# Tuning a minibinder against a Brevundimonas DUF3617 protein

The target is a DUF3617 family protein from Brevundimonas: MKKSIIVLSAVAGLAASPALAENWNVISRSSATAFMVDVDSIAQADGVTSARLARVPAKGEPTDLSHSIGTVSFRCAANQSKAGEEVYYGPDGAEQERIDDGYDFEPIVRNSLDSYVKEIVCEDKRGTAAFPTIRAFIEAGRPDSR

The starting design is a 91-residue minibinder: SIIERLRELRRRDPEAYRELVREIRRRARHIVSRLPIDESWKNADSLDPQVLDIDFLDRILLAQPADIPDVMEDHYRRSGGDTEILERLVN

A model of the two together, with the target as the first chain:
């Protein structure tokens, strides 16, 4: 019946405005910083594969939302990386600063942070811990993924 | 010292200080992304100069701009007076 088809079109309309879920995969941790890649941000264009990388303080109160997010770009076959603009967020989670890197693609140093990000971005590797948002990671107590 | 010059600039000319901090952060991000790391860099008790430099650069990148000189002073003390990485960030 014609109205039944219209109801199915309304269901398709619900798919027209989904909020994209982030998917922050914990990739490494220093004594100061937890590093996470948003694996749902991975995108490829013109021989370049990119994703968002977050830096989150390894220590702090669950209410301290300080962190930064930047784009890292890879020429996967050439083993090269380039950092894009970094956005810095304060304790209330508000944007404070944007800093453009200004450097071009460079060779990736073996066993560097960029080499581990490349494994996620270029080689589809995943860690065991993932969070839907940076806030969720912070509120969970900044768990060590080991 | 580099640290006292930063504190003086912060007092005397806050706009120039903010521009210098932007450059310090840009340089820190570039340097730290190219340093080799391993599981030992998670050791808070390490005195390995490379581990100390990585920890320091990570702290620079997440500090509020006003706190940058204090982060540098902490690194200076922990490293036994090493100014090399401080000079790379400022000069």
């Amino acid at each position: 019946m014609k109205k039944s088809i219209i109801v199915l079109s309304a269901v398709a309309g619900l798919a027209a405005s989904p909020a994209l879920a982030e998917n922050w995969n914990v990739i490494s941790r220093s004594s100061a910083t937890a590093f996470m890649v948003d694996v749902d941000s991975i995108a490829q264009a013109d021989g370049v594969t990119s994703a968002r990388l977050a830096r989150v303080p390894a220590k702090g109160e669950p209410t301290d939302l300080s962190h930064s997010i930047g784009t890292v770009s890879f020429r996967c076959a050439a083993n090269q990386s380039k950092a894009g603009e970094e956005v810095y967020y304060g304790p209330d989670g508000a944007e404070q600063e944007r800093i453009d890197d200004g450097y071009d693609f460079e060779p990736i140093v073996r066993n560097s942070l960029d080499s581990y990000v490349k494994e996620i971005v270029c080689e589809d590797k995943r860690g065991t811990a993932a969070f839907p948002t940076i806030r969720a990671f912070i509120e969970a107590g900044r768990p060590d993924s080991r | 010292s580099i640290i006292e010059r930063l504190r003086e600039l912060r007092r005397r000319d806050p706009e120039a200080y903010r521009e210098l901090v932007r450059e310090i952060r840009r340089r820190a991000r570039h340097i730290v992304s190219r340093l080799p790391i391993d599981e030992s860099w998670k050791n808070a008790d390490s005195l390995d100069p490379q581990v100390l430099d990585i920890d320091f650069l990570d702290r620079i990148l997440l500090a509020q701009p006003a706190d940058i000189p204090d982060v540098m002073e902490d690194h200076y003390r922990r490293s036994g007076g090493d100014t090399e990485i401080l000079e790379r960030l400022v000069n």

The site has an acidic side, where target Glu86, Glu97, Asp101 and Glu106 meet a row of arginines on the binder's helix 2. The loop after that helix reaches target Asn111, Arg29 and Ser30, while binder helix 3 rests against target Thr33, Arg55 and Pro57.

Nothing here is measured: every structure and outcome is a prediction. Each trial mutates the best binder so far, called the parent, and is compared with it.

## Trial 1: p.Asp58Trp

With p.Asp58Trp, the design scores far below the parent. In helix 3, Asp58 hydrogen-bonds to target Ser30 and sits against Thr33. A bulky indole may not fit there, but the model cannot place the variant reliably, so its contacts are unknown.

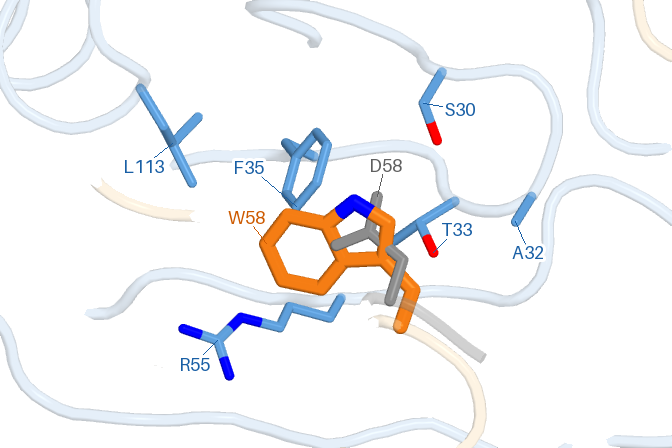
Binder p.Asp58Trp, with the old side chain gray, the new one orange, and target residues including Ser30, Thr33 and Arg55 blue. Here and below, any dashes link polar atoms that lie close in one sampled model; the text counts only contacts that most of the models share.

## Trial 2: p.Arg26His and p.Leu35His

Together, p.Arg26His and p.Leu35His score level with the parent, which stays. His26 keeps contact with target Tyr103 but gives up Ile99, Asp100 and Asp101, while binder position 35 remains peripheral. A new salt bridge from binder Arg25 to target Asp101 may help offset the losses.

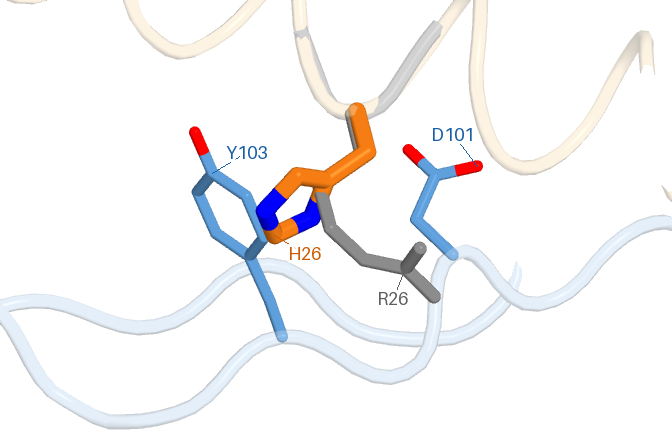
p.Arg26His beside target Asp101 and Tyr103, with the old binder overlaid on the new pose.

## Trial 3: p.Ser40Pro and p.Trp41Tyr

The pair p.Ser40Pro and p.Trp41Tyr scores above the parent and is carried forward. The contacts do not explain why: Trp41 lay against target Ser30 and Phe35, whereas neither new residue holds a steady contact. Proline might usefully stiffen the loop, but the two effects cannot be separated.

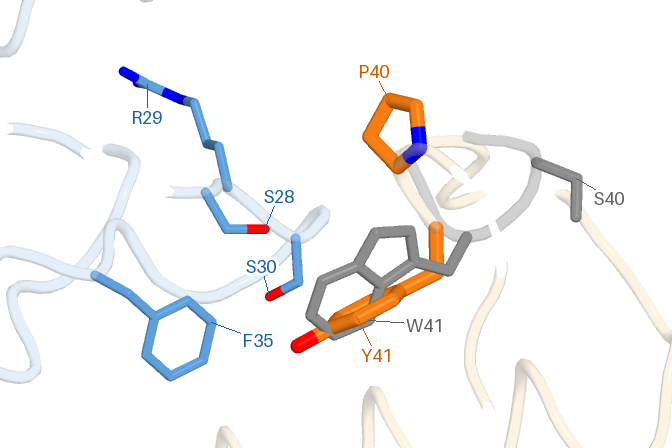
p.Trp41Tyr and p.Ser40Pro with target Ser28, Arg29, Ser30 and Phe35.

## Trial 4: p.Arg26Glu

By the model, p.Arg26Glu makes the design less likely to bind. Glutamate still leans on target Ile99 and Asp101, but loses arginine's contact with Tyr103 and its hydrogen bond to the Asp100 backbone. A negative charge probably sits poorly beside these target aspartates.

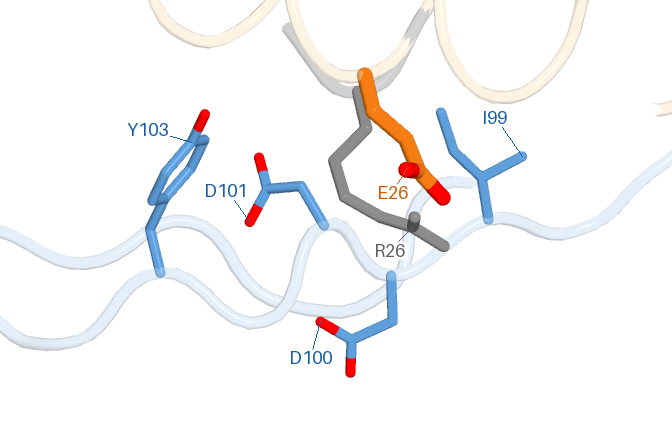
p.Arg26Glu among target Ile99, Asp100, Asp101 and Tyr103.

## Trial 5: p.Pro36Ile and p.Leu62Arg

Combining p.Pro36Ile with p.Leu62Arg drops the score far below the parent's. Loop position 36 only grazes the target either way. Leu62 nestles against target Thr33, Arg55 and Pro57, of which arginine keeps only Pro57, and binder Arg18 and Arg22 lose their salt bridges to target Glu97. Repulsion from target Arg55 is a plausible cause, though not an isolated one.

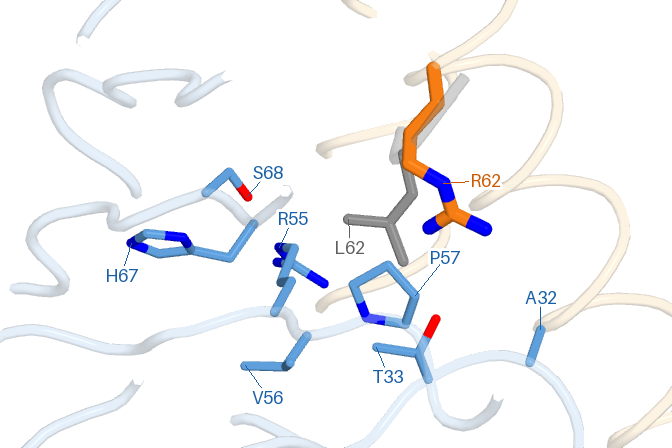
p.Leu62Arg with target residues including Thr33, Arg55, Pro57 and His67.

## Trial 6: p.Leu35Ile

The p.Leu35Ile variant is more likely to bind, by the model, and becomes the parent. Both side chains merely brush target Asn111, Ser112 and Leu113. Nearby, the backbone of binder Ser33 gains a hydrogen bond to target Ser112, while binder Ile37 stops packing against target Tyr116. Isoleucine branches close to the backbone, so it may act by shaping the loop.

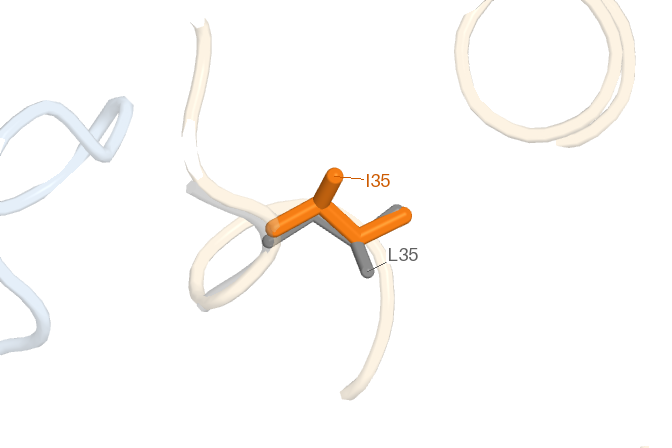
p.Leu35Ile, with no target residue near enough to draw.

## Trial 7: p.Tyr41His

Introducing p.Tyr41His leaves the score about where it was, so tyrosine stays. In the current parent, Tyr41 lies against target Arg29 and Arg146, whereas the smaller histidine only skims that Arg29. This packing seems to contribute little here.

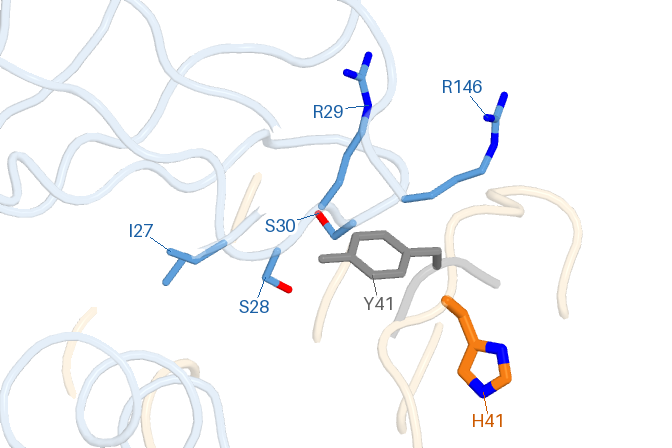
p.Tyr41His near target Ile27 through Ser30 and Arg146.

## Trial 8: p.Glu39His and p.Lys42Ile

A design carrying p.Glu39His and p.Lys42Ile scores below the parent. Glu39 has no stable partner, and His39 just reaches target Tyr116. Lys42 grazes target Ser31, and Ile42 extends that light touch to target Arg29 and Ser30. The loop loses two charges, but such faint contacts leave the decline unexplained.

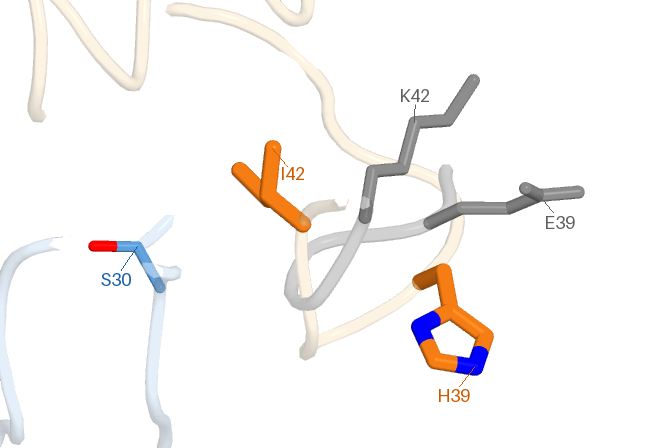
p.Lys42Ile and p.Glu39His with target Ser30.

## Trial 9: p.His30Arg and p.Glu39His

With p.His30Arg and p.Glu39His, the model finds binding far less likely. His30 in helix 2 fits against target Tyr103 and Glu106, hydrogen-bonding to the latter. Arginine forms a salt bridge with Glu106 but no longer packs against it, and binder Arg26 loses its bond to the target Asp100 backbone. His39 finds no lasting partner. An added salt bridge evidently does not guarantee a gain.

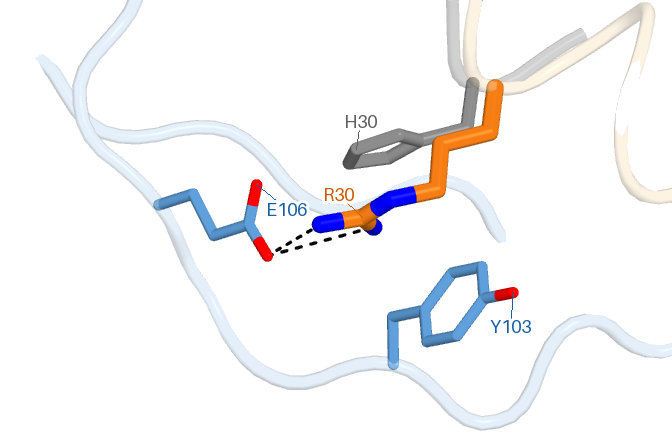
p.His30Arg beside target Tyr103 and Glu106.

## Trial 10: p.Arg26Glu and p.Pro40Val

Pairing p.Arg26Glu with p.Pro40Val puts the score far below the parent's. Glu26 again forfeits the hydrogen bond to target Asp100, and Val40 loses proline's light contact with target Arg29 and Ser30. The drop exceeds that in trial 4, which may reflect the missing proline, although the parent also differs.

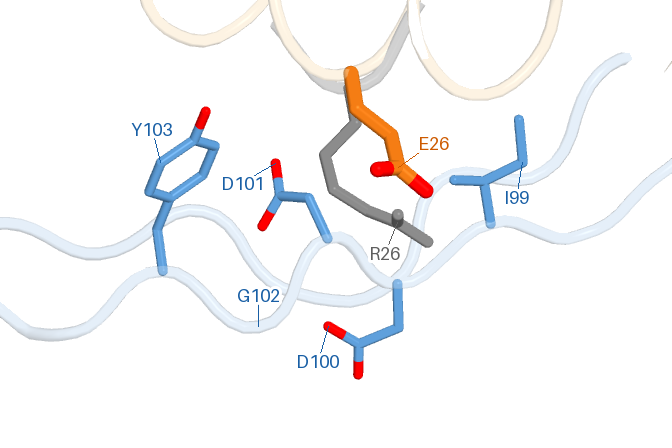
p.Arg26Glu along the target stretch from Ile99 to Tyr103.

## Trial 11: p.His30Arg

On its own, p.His30Arg scores below the parent. Arginine again trades packing against target Glu106 for a salt bridge, and binder Ser33 loses its bond to target Ser112. The compact ring seems to suit this spot better. Trial 9 fell further from the same parent, suggesting that p.Glu39His added its own cost.

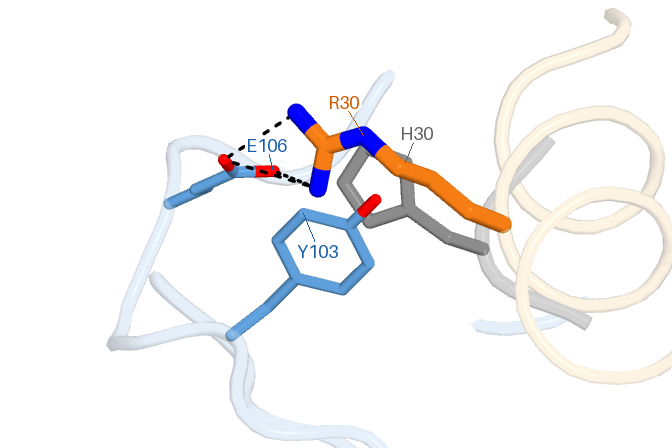
p.His30Arg with target Tyr103 and Glu106.

## Trial 12: p.Ile37Phe and p.Asp38Tyr

The mutations p.Ile37Phe and p.Asp38Tyr make binding less likely, by the model. The Ile37 backbone hydrogen-bonds to target Asn111 and Tyr116. Phe37 makes neither bond, although the Tyr38 backbone picks up Tyr116. Binder Arg22, Arg26 and Ser33 also lose contacts, so the neighboring rings may unsettle more than the loop.

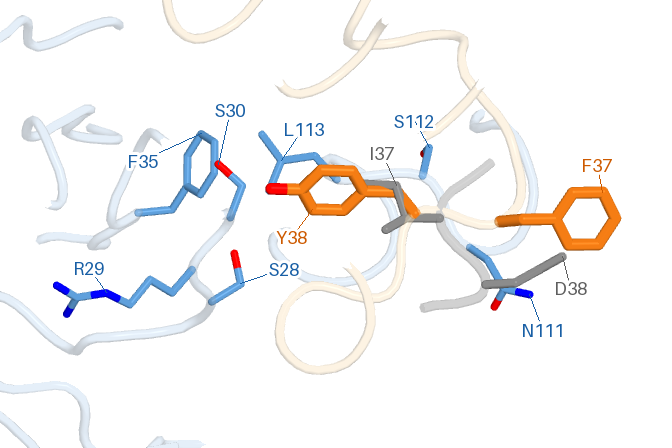
p.Asp38Tyr and p.Ile37Phe near target residues including Phe35 and Asn111, with the old binder overlaid on the new pose.

## Trial 13: p.Arg11Glu

The charge reversal p.Arg11Glu scores about the same as the parent and is not kept. Neither side chain at this helix 1 position engages the target steadily, which probably explains the tolerance.

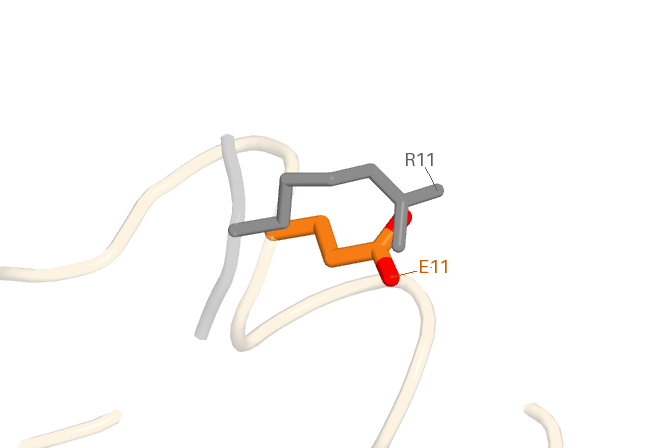
p.Arg11Glu, with no target residue within drawing range.

## Trial 14: p.Arg34Tyr and p.Leu62Gln

The variant with p.Arg34Tyr and p.Leu62Gln scores far below the parent. Tyr34 retains packing against target Glu106 and Val109, with a hydrogen bond replacing the salt bridge. Gln62 hydrogen-bonds to target Ala32 and Thr33 but loses leucine's contact with Arg55. Either mutation could be responsible, though, as in trial 5, a polar replacement for Leu62 accompanies a large drop.

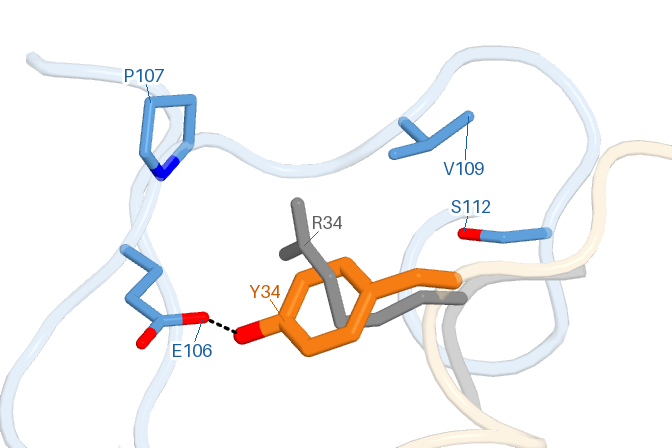
p.Arg34Tyr with target Glu106, Pro107, Val109 and Ser112.

## Trial 15: p.Ile37Leu and p.Pro40Glu

After p.Ile37Leu and p.Pro40Glu, the design is about as likely to bind, by the model, and the parent stands. Leu37 preserves the backbone bond to target Asn111 while losing the one to Tyr116, and Glu40 has no steady partner. The Asn111 bond may be the more important one, and binder Pro40 appears replaceable here.

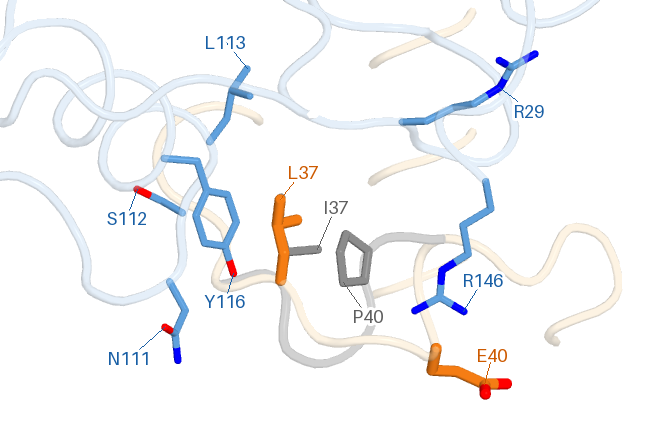
p.Ile37Leu and p.Pro40Glu with target residues including Arg29, Asn111 and Tyr116.

## Trial 16: p.Arg29Gln and p.Arg34Pro

Applying p.Arg29Gln and p.Arg34Pro sends the score far below the parent's. Binder Arg29 and Arg34 form salt bridges with target Glu86 and Glu106, respectively. The variant has no dependable pose to inspect, but it removes both charges and puts a proline in helix 2, and either change could destabilize the complex.

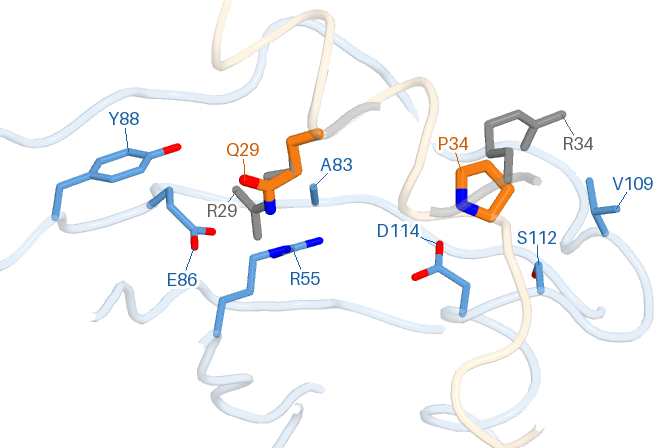
p.Arg29Gln and p.Arg34Pro overlaid on the earlier pose, near target residues including Glu86, Tyr88 and Val109.

## Trial 17: p.Arg25His and p.Pro36Ala

The combination of p.Arg25His and p.Pro36Ala roughly ties with the parent and is set aside. Histidine rests on target Tyr88 and Ile99 as arginine did, suggesting that packing matters more than charge at binder position 25. Ala36 loosens proline's contact with target Val109 at no apparent net cost.

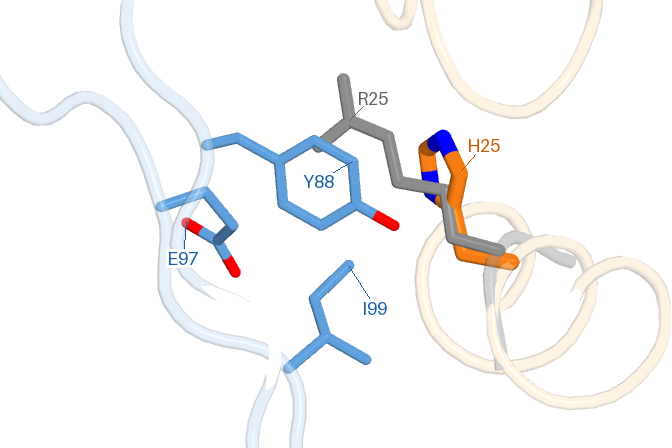
p.Arg25His with target Tyr88, Glu97 and Ile99.

## Trial 18: p.Arg22Tyr and p.Asp58Gln

By the model, p.Arg22Tyr with p.Asp58Gln is far less likely to bind. Tyr22 still contacts target Glu97 and Ile99 and bonds to the Asp100 backbone, but loses the Glu97 salt bridge and the Arg98 backbone bond. Gln58 exchanges a hydrogen bond to target Ser30 for one to Arg55. Binder Arg18 also loses its bridge to target Glu97, so weaker charge pairing may contribute, though neither mutation is tested alone.

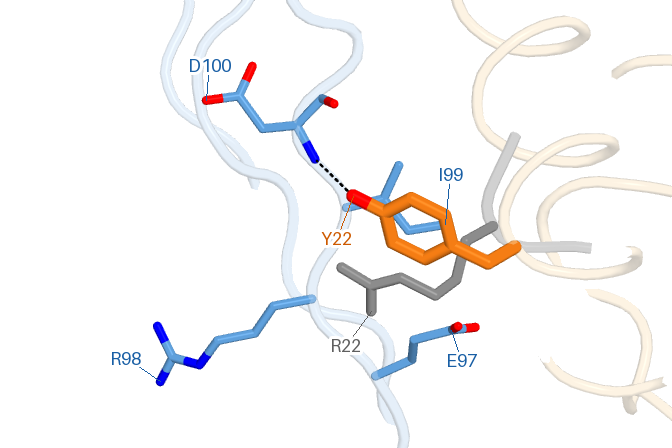
p.Arg22Tyr along target Glu97, Arg98, Ile99 and Asp100.

## Trial 19: p.Arg34Gln and p.Lys42Ile

With p.Arg34Gln and p.Lys42Ile, the design scores above the parent and replaces it. Gln34 gives up the salt bridge to target Glu106 and only brushes Val109. Where Lys42 grazed target Ser31, Ile42 packs against target Arg29 and Ser30 and forms backbone-to-backbone bonds with target Arg29 and Ser31. Binder Ile37 gains a similar bond to target Arg110.

The loop seems to settle differently. Ile42 made only faint contacts in trial 8, so its fit probably depends on the accompanying mutation.

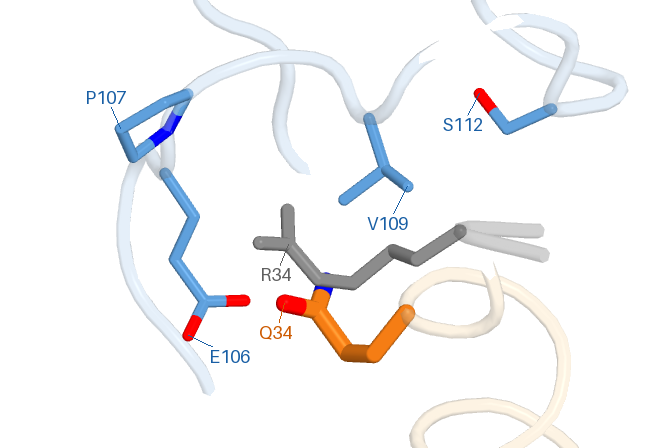
p.Arg34Gln with target Glu106, Pro107, Val109 and Ser112.

## The best design

Trial 19 gives the best design, which scores far above the start and carries p.Arg34Gln, p.Leu35Ile, p.Ser40Pro, p.Trp41Tyr and p.Lys42Ile.

Its sequence is: SIIERLRELRRRDPEAYRELVREIRRRARHIVSQIPIDEPYINADSLDPQVLDIDFLDRILLAQPADIPDVMEDHYRRSGGDTEILERLVN

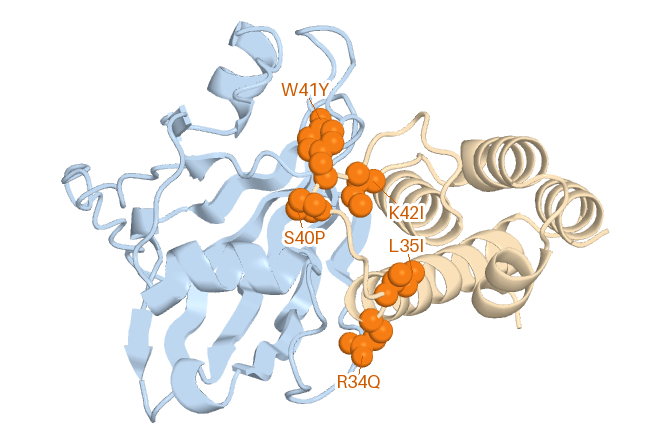
The final complex, with the target pale blue, the binder pale orange and side chains that differ from the start as orange spheres.

## What this target wants

The predictions favor a positively charged helix 2 facing the target's acidic side, with binder Arg22 at target Glu97, binder Arg26 at target Asp101 and binder Arg29 at target Glu86. Histidine is preferred to arginine at binder position 30, while either appears to supply the packing at 25. On helix 3, they favor nonpolar Leu62 against target Arg55 and Pro57, and small, acidic Asp58, which ends up paired with that arginine.

The retained mutations all lie at the end of helix 2 or in the following loop. There the model favors backbone hydrogen bonds from an aliphatic residue at 37 and, alongside Gln34, from Ile42, with Ile35 nearby and Tyr41 lying across target Ser28 to Ser31.

The clearest things to avoid in the binder are glutamate at 26, arginine at 30 and tryptophan at 58. Paired mutations also argue, less directly, against polar residues at 62, histidine at 39, aromatic rings at both 37 and 38, proline at 34, and removing Arg22 or Arg29.